On glutathione S-transferase 1 from Psyllidae, the nanobody considered here covers a surface assembled from helices and loops, where phenylalanine and leucine side chains lie among the charged groups of arginines and lysines. The structures and binding effects described below are all computed predictions; none has been measured.

Target sequence: MGLILHEIIASPPVRAVKLCLTELGLEAEYKTCNLLAREQFSDEYLKLNPQHTVPTLEDGDLIVWDSHAINAYLVSAYGKNDALYPKDPKVRALVDQRLHFDSGVLFSALRNIGLKIFFKNEKEIPEEDKLRAREALDFAEKFLQGRKFITGDTYNIADFSIYTTASALVALVPGLEKYPNLAKYFDLCKSSFKGISHDEEGLQAFKGLVQQKLSGK

Starting nanobody: QVQLQESGGGSVQAGGSLRLSCVASGSISDILPMDWYRQAPGKQRELVAGIIDEDDIVYGDFVKGRFTISRDNAKNTVYLQMDSLKPEDTAVYYCAALVETENGGIERYWGHGTQVTVSS

Predicted structure:
Amino acid sequence: MGLILHEIIASPPVRAVKLCLTELGLEAEYKTCNLLAREQFSDEYLKLNPQHTVPTLEDGDLIVWDSHAINAYLVSAYGKNDALYPKDPKVRALVDQRLHFDSGVLFSALRNIGLKIFFKNEKEIPEEDKLRAREALDFAEKFLQGRKFITGDTYNIADFSIYTTASALVALVPGLEKYPNLAKYFDLCKSSFKGISHDEEGLQAFKGLVQQKLSGK
Amino acid sequence: QVQLQESGGGSVQAGGSLRLSCVASGSISDILPMDWYRQAPGKQRELVAGIIDEDDIVYGDFVKGRFTISRDNAKNTVYLQMDSLKPEDTAVYYCAALVETENGGIERYWGHGTQVTVSS
């Protein structure tokens, strides 16, 4: 039974799934869905994922999207243990809280800016969007106080999501790199994640696209 | 609500040209990504071309330089210049607009379509 991941290399939620796949020692067939070419809106893709988003995972007859759901599924179905998505209710509650923080606060801030840059060709990030990004990173900074990783001493799927979203947001919005706990966190994730070399390629691709759009090219 | 009105379809012999137009009206922004799709009988709709502005244009693989998309923001109009037409280009051509929803998603609005028929 083979995994198929519909993806684009630069997408932070795609990066989070690729980090999880590598951490679990899983291989997937990658099918690029070029969002700039509107491939997510083809009739074929809409039958697969009516929300027209990446990542989307196929595992046999299962089709699931939202990187948080994908990663929870991958650990539950294929993990040799529960370290990346612990079953202990108190630990899992904290992991789930961080995943919902990513969806509702951190990634929401990044997505709003990305929409304006990539689909509305805005050349400057509005101040209210910068404020939302700062507020989101302020919370991530506080969550890291007294912790190595976003939930404690070891990393899990919440870190794949928070790291990939936060690193993209910091790269996108000037002046956000000043958070000391977040800076230590980035360094620790880079030295800890098994998939970091591939993930860095995704981050650099994201930066390249942003630079191209903001320069008018 | 966004409303899209296509025009310019018709019949032409192979090797000929047509220019399609799509006028957008309603609740539109200054920058609204706009696309052309086509659907031949018994086939799925496929992207022909899309434009945000002159620096952000995409074409379907089958176009191979034969079609050119452009827009006139003052008229809220997008154009598709179709040259070197082939019988395989026979289809209903649809204009589509991509609109940001209040929830931060993207919704797609469609025109009614215009028939293009290329005879051999």
């Amino acid at each position: 039974m083979g995994l198929i991941l519909h993806e684009i290399i630069a997408s932070p939620p795609v990066r989070a799934v690729k980090l999880c796949l590598t951490e679990l020692g899983l291989e997937a067939e990658y099918k690029t869905c070029n969002l700039l070419a509107r491939e997510q809106f083809s009739d074929e893709y809409l039958k697969l994922n009516p929300q027209h988003t990446v990542p989307t995972l196929e595992d046999g007859d299962l089709i699931v999207w939202d990187s948080h759901a994908i990663n929870a599924y991958l650990v539950s179905a294929y993990g040799k243990n529960d370290a990346l998505y612990p079953k202990d209710p108190k630990v899992r509650a904290l992991v789930d809280q961080r995943l919902h923080f990513d969806s509702g606060v951190l990634f929401s801030a990044l997505r709003n800016i990305g929409l304006k840059i990539f689909f509305k060709n805005e050349k400057e990030i509005p101040e209210e969007d910068k404020l939302r990004a700062r507020e989101a990173l302020d919370f991530a900074e506080k969550f890291l106080q007294g912790r190595k990783f976003i939930t404690g001493d070891t990393y899990n799927i919440a870190d794949f999501s928070i790291y990939t979203t936060a690193s993209a947001l910091v790269a996108l919005v000037p002046g956000l790199e000043k958070y000391p706990n977040l800076a230590k966190y980035f360094d620790l994730c880079k030295s800890s994640f098994k998939g970091i070399s591939h993930d860095e390629e995704g981050l650099q691709a994201f930066k390249g696209l942003v630079q191209q759009k903001l320069s008018g090219k | 609500q966004v409303q899209l009105q296509e025009s310019g379809g018709g019949s032409v012999q192979a090797g000929g040209s047509l220019r399609l137009s799509c006028v957008a009206s309603g609740s539109i922004s200054d920058i609204l990504p706009m696309d052309w799709y086509r659907q031949a009988p018994g086939k799925q709709r496929e992207l022909v071309a899309g434009i945000i502005d002159e620096d952000d244009i995409v074409y379907g693989d089958f176009v191979k330089g034969r079609f050119t998309i452009s827009r006139d923001n003052a008229k809220n109009t997008v154009y598709l210049q179709m040259d070197s037409l082939k019988p395989e280009d026979t289809a209903v051509y649809y204009c589509a607009a991509l609109v940001e929803t209040e929830n931060g998603g993207i919704e797609r609005y469609w025109g009614h379509g215009t028939q293009v028929t290329v005879s051999s």

Residues are numbered sequentially along each chain, without an antibody numbering scheme. At the outset, the binder's Asp35 forms a salt bridge with target Arg38, and its Glu100 forms another with target Lys120. Target Phe119 meets binder residues from all three complementarity-determining regions (CDRs), while target Phe41 lies against CDR3. Each trial mutates the working design, the best so far, and is compared with it.

The first trial makes the CDR2 mutation Asp56→Asn, where the aspartate forms a salt bridge with target Lys213. Computed binding is essentially unchanged, and Asp56 stays. The asparagine hydrogen-bonds to the same lysine, suggesting that a neutral polar partner serves about as well as a charged one.

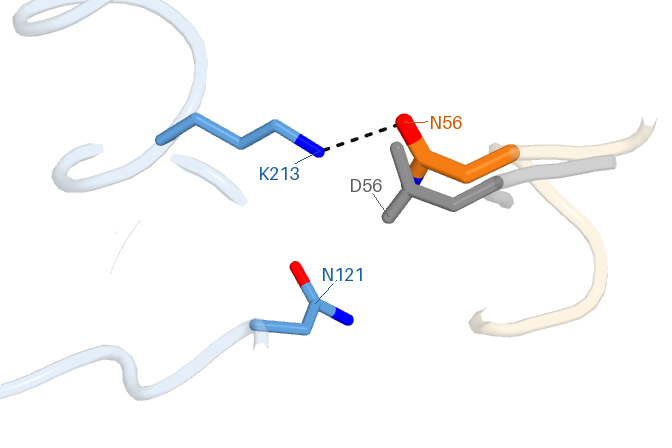
Asp56→Asn near target Asn121 and Lys213, with the old side chain gray, the new one orange and target residues blue. Throughout, dashed lines are the polar contacts of just the one model drawn; the text counts only contacts that most of the models share.

The second trial pairs Pro33→Trp in CDR1 with Gly50→Arg in CDR2. The proline rests against target Phe119, and the glycine just grazes target Arg38. The variant is predicted to bind far worse and is dropped. It has no reliable bound arrangement, so contacts cannot explain the result, although crowding by either enlarged side chain is plausible.

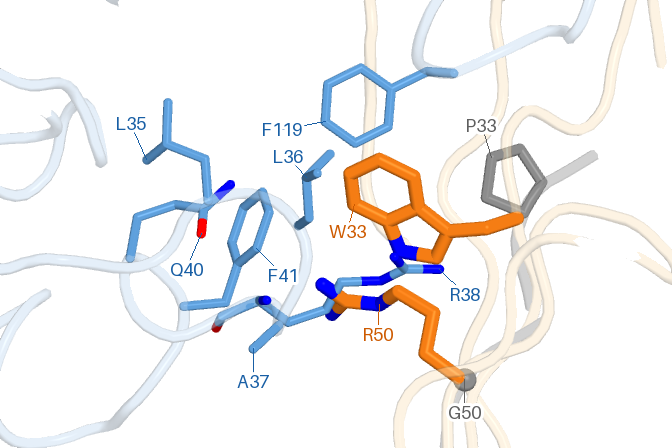
Pro33→Trp and Gly50→Arg, laid onto the earlier design's pose, near target Arg38, Phe41 and Phe119.

The third trial combines Ile52→Ser in CDR2 with Glu100→Tyr in CDR3. Ile52 lies against target Phe119 and Asn121; Glu100 touches target Leu115 besides pairing with Lys120. The calculation strongly disfavors the pair, which is discarded. The variant cannot be placed with confidence, and removing the nonpolar contact, the salt bridge or both may be responsible.

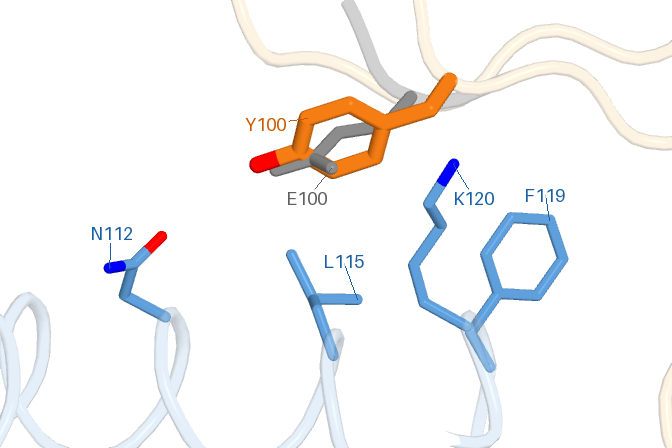
Glu100→Tyr beside target Asn112, Leu115, Phe119 and Lys120.

In the fourth trial, Pro33→Ala replaces the proline on target Phe119, and Gly104→Ala alters a CDR3 residue that brushes target Arg111 and Leu115. Computed binding goes up, and both mutations enter the working design. Ala104 sits against target Arg111 and Asn112. Ala33 only skims target Arg38, while binder Leu32 gains contact with target Phe119 and Lys120. The framework loses its contacts with target Asp43, and binder Asp35 packs less closely on Arg38. The new packing may outweigh these losses, but neither mutation can be credited alone.

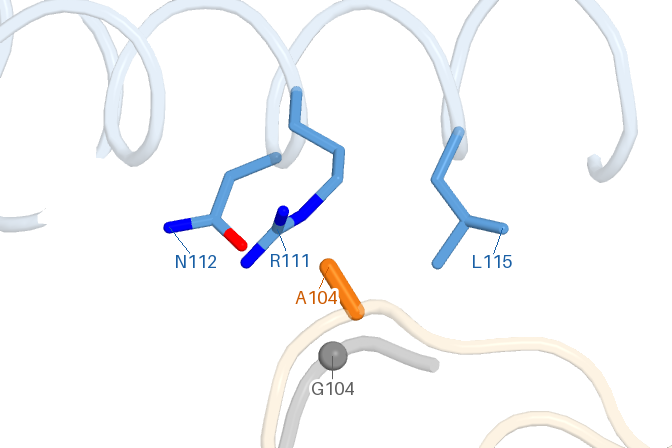
Gly104→Ala with target Arg111, Asn112 and Leu115.

The fifth trial makes Gly50→Arg, at the fringe of target Arg38, together with Asp55→Gly, at a CDR2 position without a steady partner. The variant ranks far worse and is set aside. No dependable pose emerges. Both variants carrying Arg50 have fared this way, which casts suspicion on a bulky cation beside the target's arginine without isolating its effect.

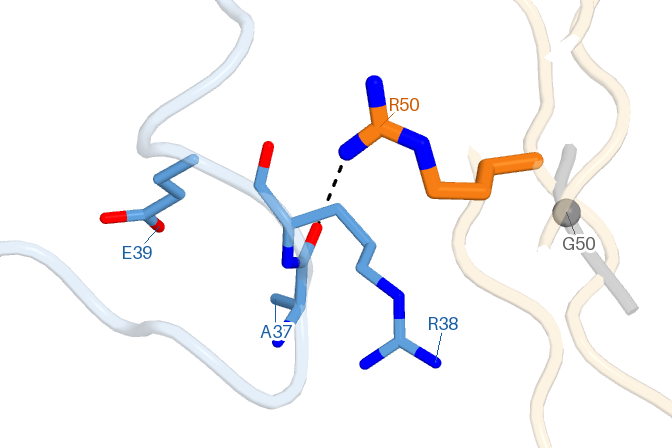
Gly50→Arg near target Ala37, Arg38 and Glu39.

The sixth trial introduces Asn103→Met in CDR3, where the asparagine makes a backbone hydrogen bond to target Arg111. Computed binding goes down, so Asn103 remains. Methionine finds no lasting contact, and neighboring Ala104 loses target Arg111 and Asn112. Asparagine tolerates backbone conformations that most residues resist, so its replacement may reshape the loop.

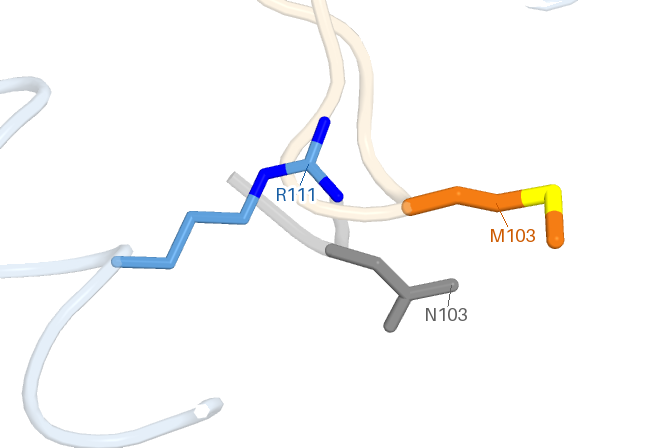
Asn103→Met beside target Arg111.

The seventh trial, Gly105→Leu, changes a CDR3 residue with no persistent target contact. Predicted binding stays about level, and the working design keeps its glycine. The leucine only just reaches target Arg111, apparently too lightly to matter.

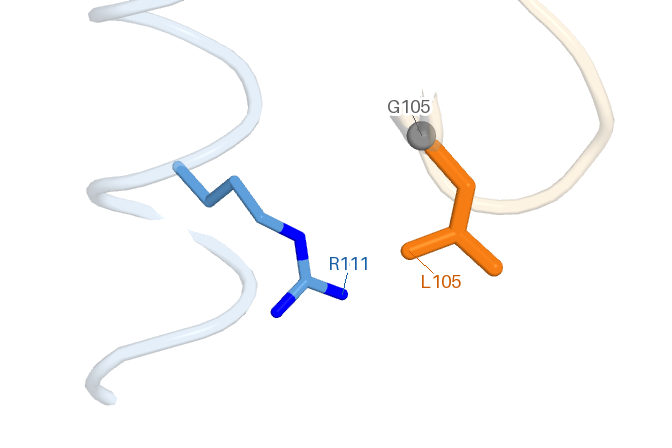
Gly105→Leu beside target Arg111.

The eighth trial brings together Asn103→Gly, Gly105→Leu and Arg108→Met, all in CDR3. Asn103 has its backbone bond to target Arg111, Gly105 has no partner, and Arg108 lies on target Phe41 while hydrogen-bonding to that residue's backbone. The combination is favored by the calculation and carried forward. Gly103 preserves the bond to Arg111, Leu105 now packs against that arginine, and Met108 keeps the Phe41 packing without the hydrogen bond. Because Leu105 alone made little difference, the gain seems to need at least one companion; a flexible Gly103 might let the leucine settle.

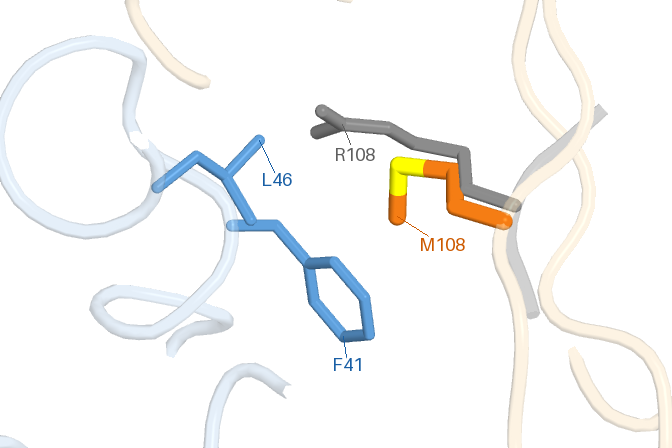
Arg108→Met with target Phe41 and Leu46.

The ninth trial makes Asp30→Asn at a CDR1 position that holds no steady contact. The variant ranks about the same and is not adopted. Asparagine likewise finds no partner, so the charge here probably contributes little.

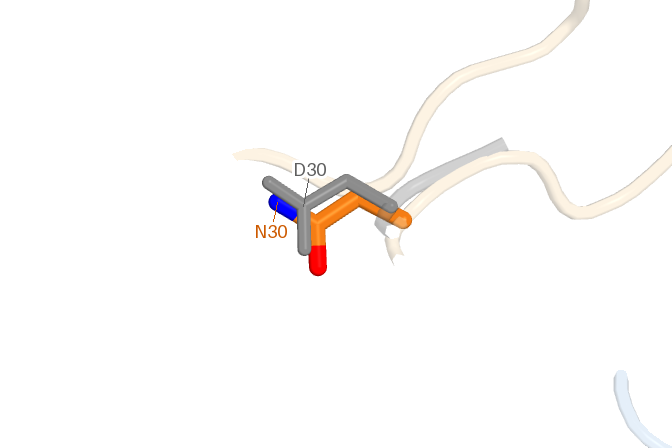
Asp30→Asn, with no target residue close enough to be drawn.

The tenth trial comprises Gly103→Glu, Ile106→Glu and Met108→Leu. Gly103 bonds to target Arg111, and Met108 touches target Phe41. Between them, Ile106 lies against target Leu115 and Phe119 and makes a backbone hydrogen bond to target His52. This variant is expected to be a weaker binder and is rejected. Glu106 retains the backbone bond but loses the packing, Glu103 and Ala104 disengage, and Leu108 still meets Phe41. A carboxylate facing nonpolar side chains and a disturbed loop are both plausible costs.

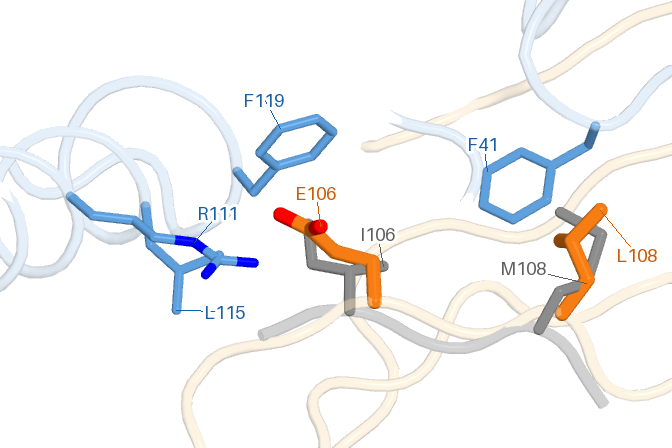
Ile106→Glu and Met108→Leu among target Phe41, Arg111, Leu115 and Phe119.

In the eleventh trial, Ile52→Phe replaces an aliphatic side chain resting on target Phe119. The variant is predicted to bind worse, and isoleucine is retained. The ring keeps Phe119 and also reaches target Arg38, so the contacts alone do not explain the decline; its shape may suit the space less well.

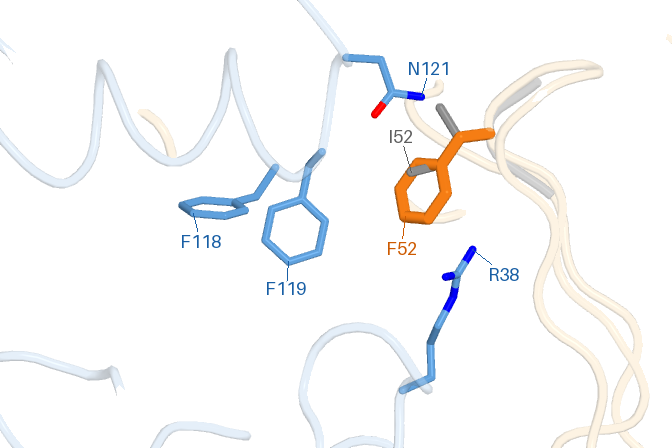
Ile52→Phe with target Arg38, Phe118, Phe119 and Asn121.

The twelfth trial makes Val58→Leu in CDR2, where valine has only glancing contact with target Leu36, Ala37 and Arg38. Computed binding goes up, and Leu58 joins the working design. It packs against Ala37, probably because an extra carbon extends its reach. Binder Ile106 also trades target Leu115 and Phe119 for Phe41, so the benefit may not be wholly local.

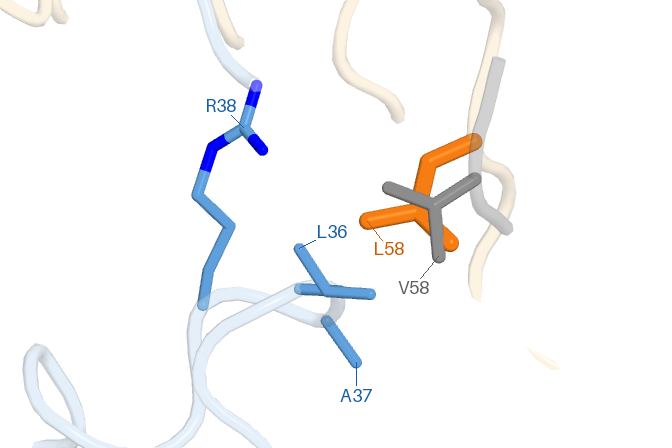
Val58→Leu beside target Leu36, Ala37 and Arg38.

The thirteenth trial couples Leu32→Phe in CDR1 with Ile52→Leu. Both original residues contact target Phe119, and Leu32 also meets target Lys120. The pair ranks worse and is left behind. Phe32 keeps its partners, but Leu52 shifts to target Lys120 and Asn121. Packing rearranges around binder Leu98 and Ile106, while binder Asp53 loses its hydrogen bond to Asn121 and Asp56 its salt bridge to target Lys213. These polar losses may account for the result.

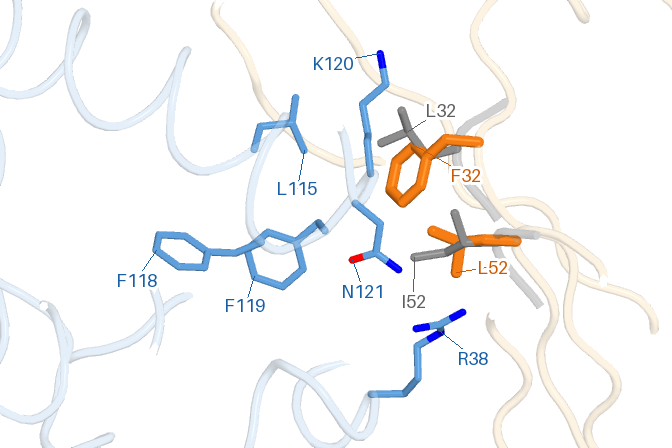
Leu32→Phe and Ile52→Leu near target Phe119, Lys120 and Asn121.

The fourteenth trial applies Ile52→Val, Leu58→Phe and Met108→Leu to residues lying against target Phe119, Ala37 and Phe41, respectively. Computed binding goes down sharply, and none is kept. Val52 scarcely reaches Phe119 and Asn121, and Phe58 contacts target Arg38 in place of Ala37. Leu108 stays on Phe41, while binder Ile106 moves from Phe41 to Phe119. Too little bulk at position 52 and too much at 58 is a reasonable, though unseparated, explanation.

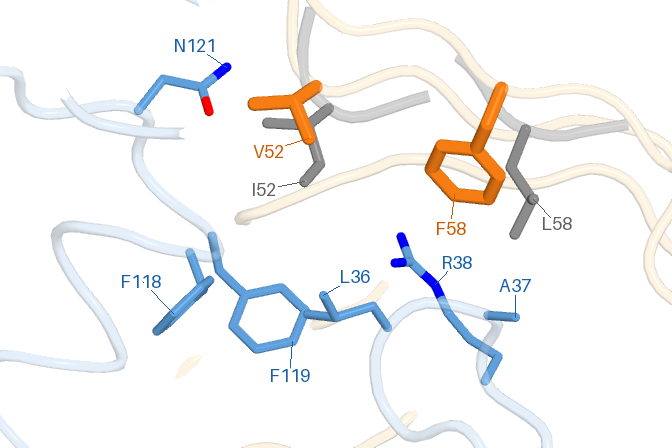
Leu58→Phe and Ile52→Val near target Ala37, Arg38, Phe119 and Asn121.

The fifteenth trial joins Ile52→Met, Asp53→Ser and Gly103→Leu. Ile52 rests on target Phe119, Asp53 hydrogen-bonds to target Asn121, and Gly103 has the backbone bond to target Arg111. The calculation disfavors the variant, leaving the working design unchanged. Met52 and Ser53 preserve their contacts, and binder Asp35 and Ile106 gain packing. However, Leu103 and Leu105 let go of Arg111, and Ala104 loses target Asn112. As with methionine and glutamate at position 103, the loop appears to loosen.

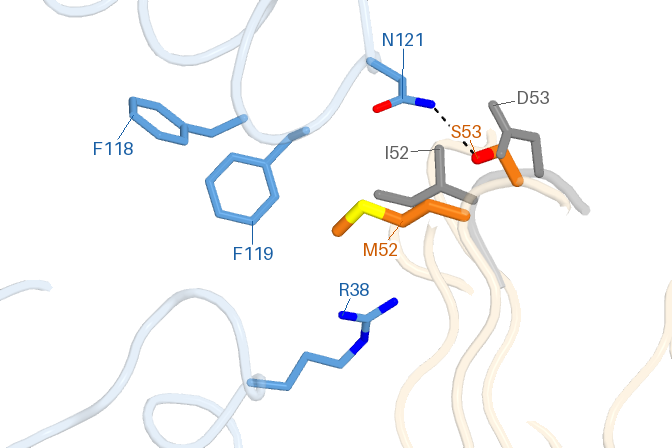
Ile52→Met and Asp53→Ser with target Arg38, Phe118, Phe119 and Asn121.

The best design overall is that of the twelfth trial, carrying Pro33→Ala, Val58→Leu, Asn103→Gly, Gly104→Ala, Gly105→Leu and Arg108→Met. It is predicted to bind far better than the starting nanobody, although confidence in its modelled interface is only moderate.

Its sequence: QVQLQESGGGSVQAGGSLRLSCVASGSISDILAMDWYRQAPGKQRELVAGIIDEDDILYGDFVKGRFTISRDNAKNTVYLQMDSLKPEDTAVYYCAALVETEGALIEMYWGHGTQVTVSS

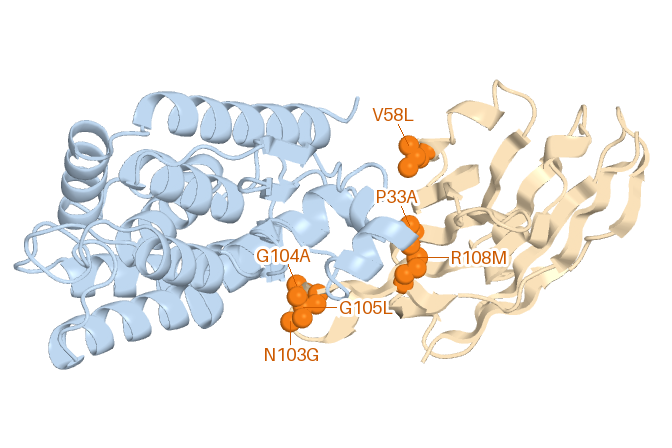
The whole final complex, with the target pale blue, the binder pale orange and side chains that differ from the start as orange spheres.

Against this target, the predictions favor nonpolar side chains of closely matched size: binder Leu32 and Ile52 on target Phe119, Leu58 on target Ala37, and Leu98, Ile106 and Met108 on target Phe41. Polar links accompany this packing, from binder Asp35, Asp53, Glu100 and Glu107 to target Arg38, Asn121, Lys120 and His52, respectively; target Lys213 accepts either aspartate or asparagine at binder position 56. Along the target helix bearing Arg111 and Asn112, the favored loop has a glycine at 103 that preserves the backbone hydrogen bond, followed by alanine and leucine for packing.

Single mutations argue against phenylalanine at binder position 52 and methionine at 103. More broadly, every variant that replaces Ile52, or puts something other than asparagine or glycine at 103, is predicted to bind worse. Arginine at 50, tryptophan at 33, phenylalanine at 58, tyrosine at 100 and glutamate at 106 also appear best avoided, though that evidence comes only from combined mutations.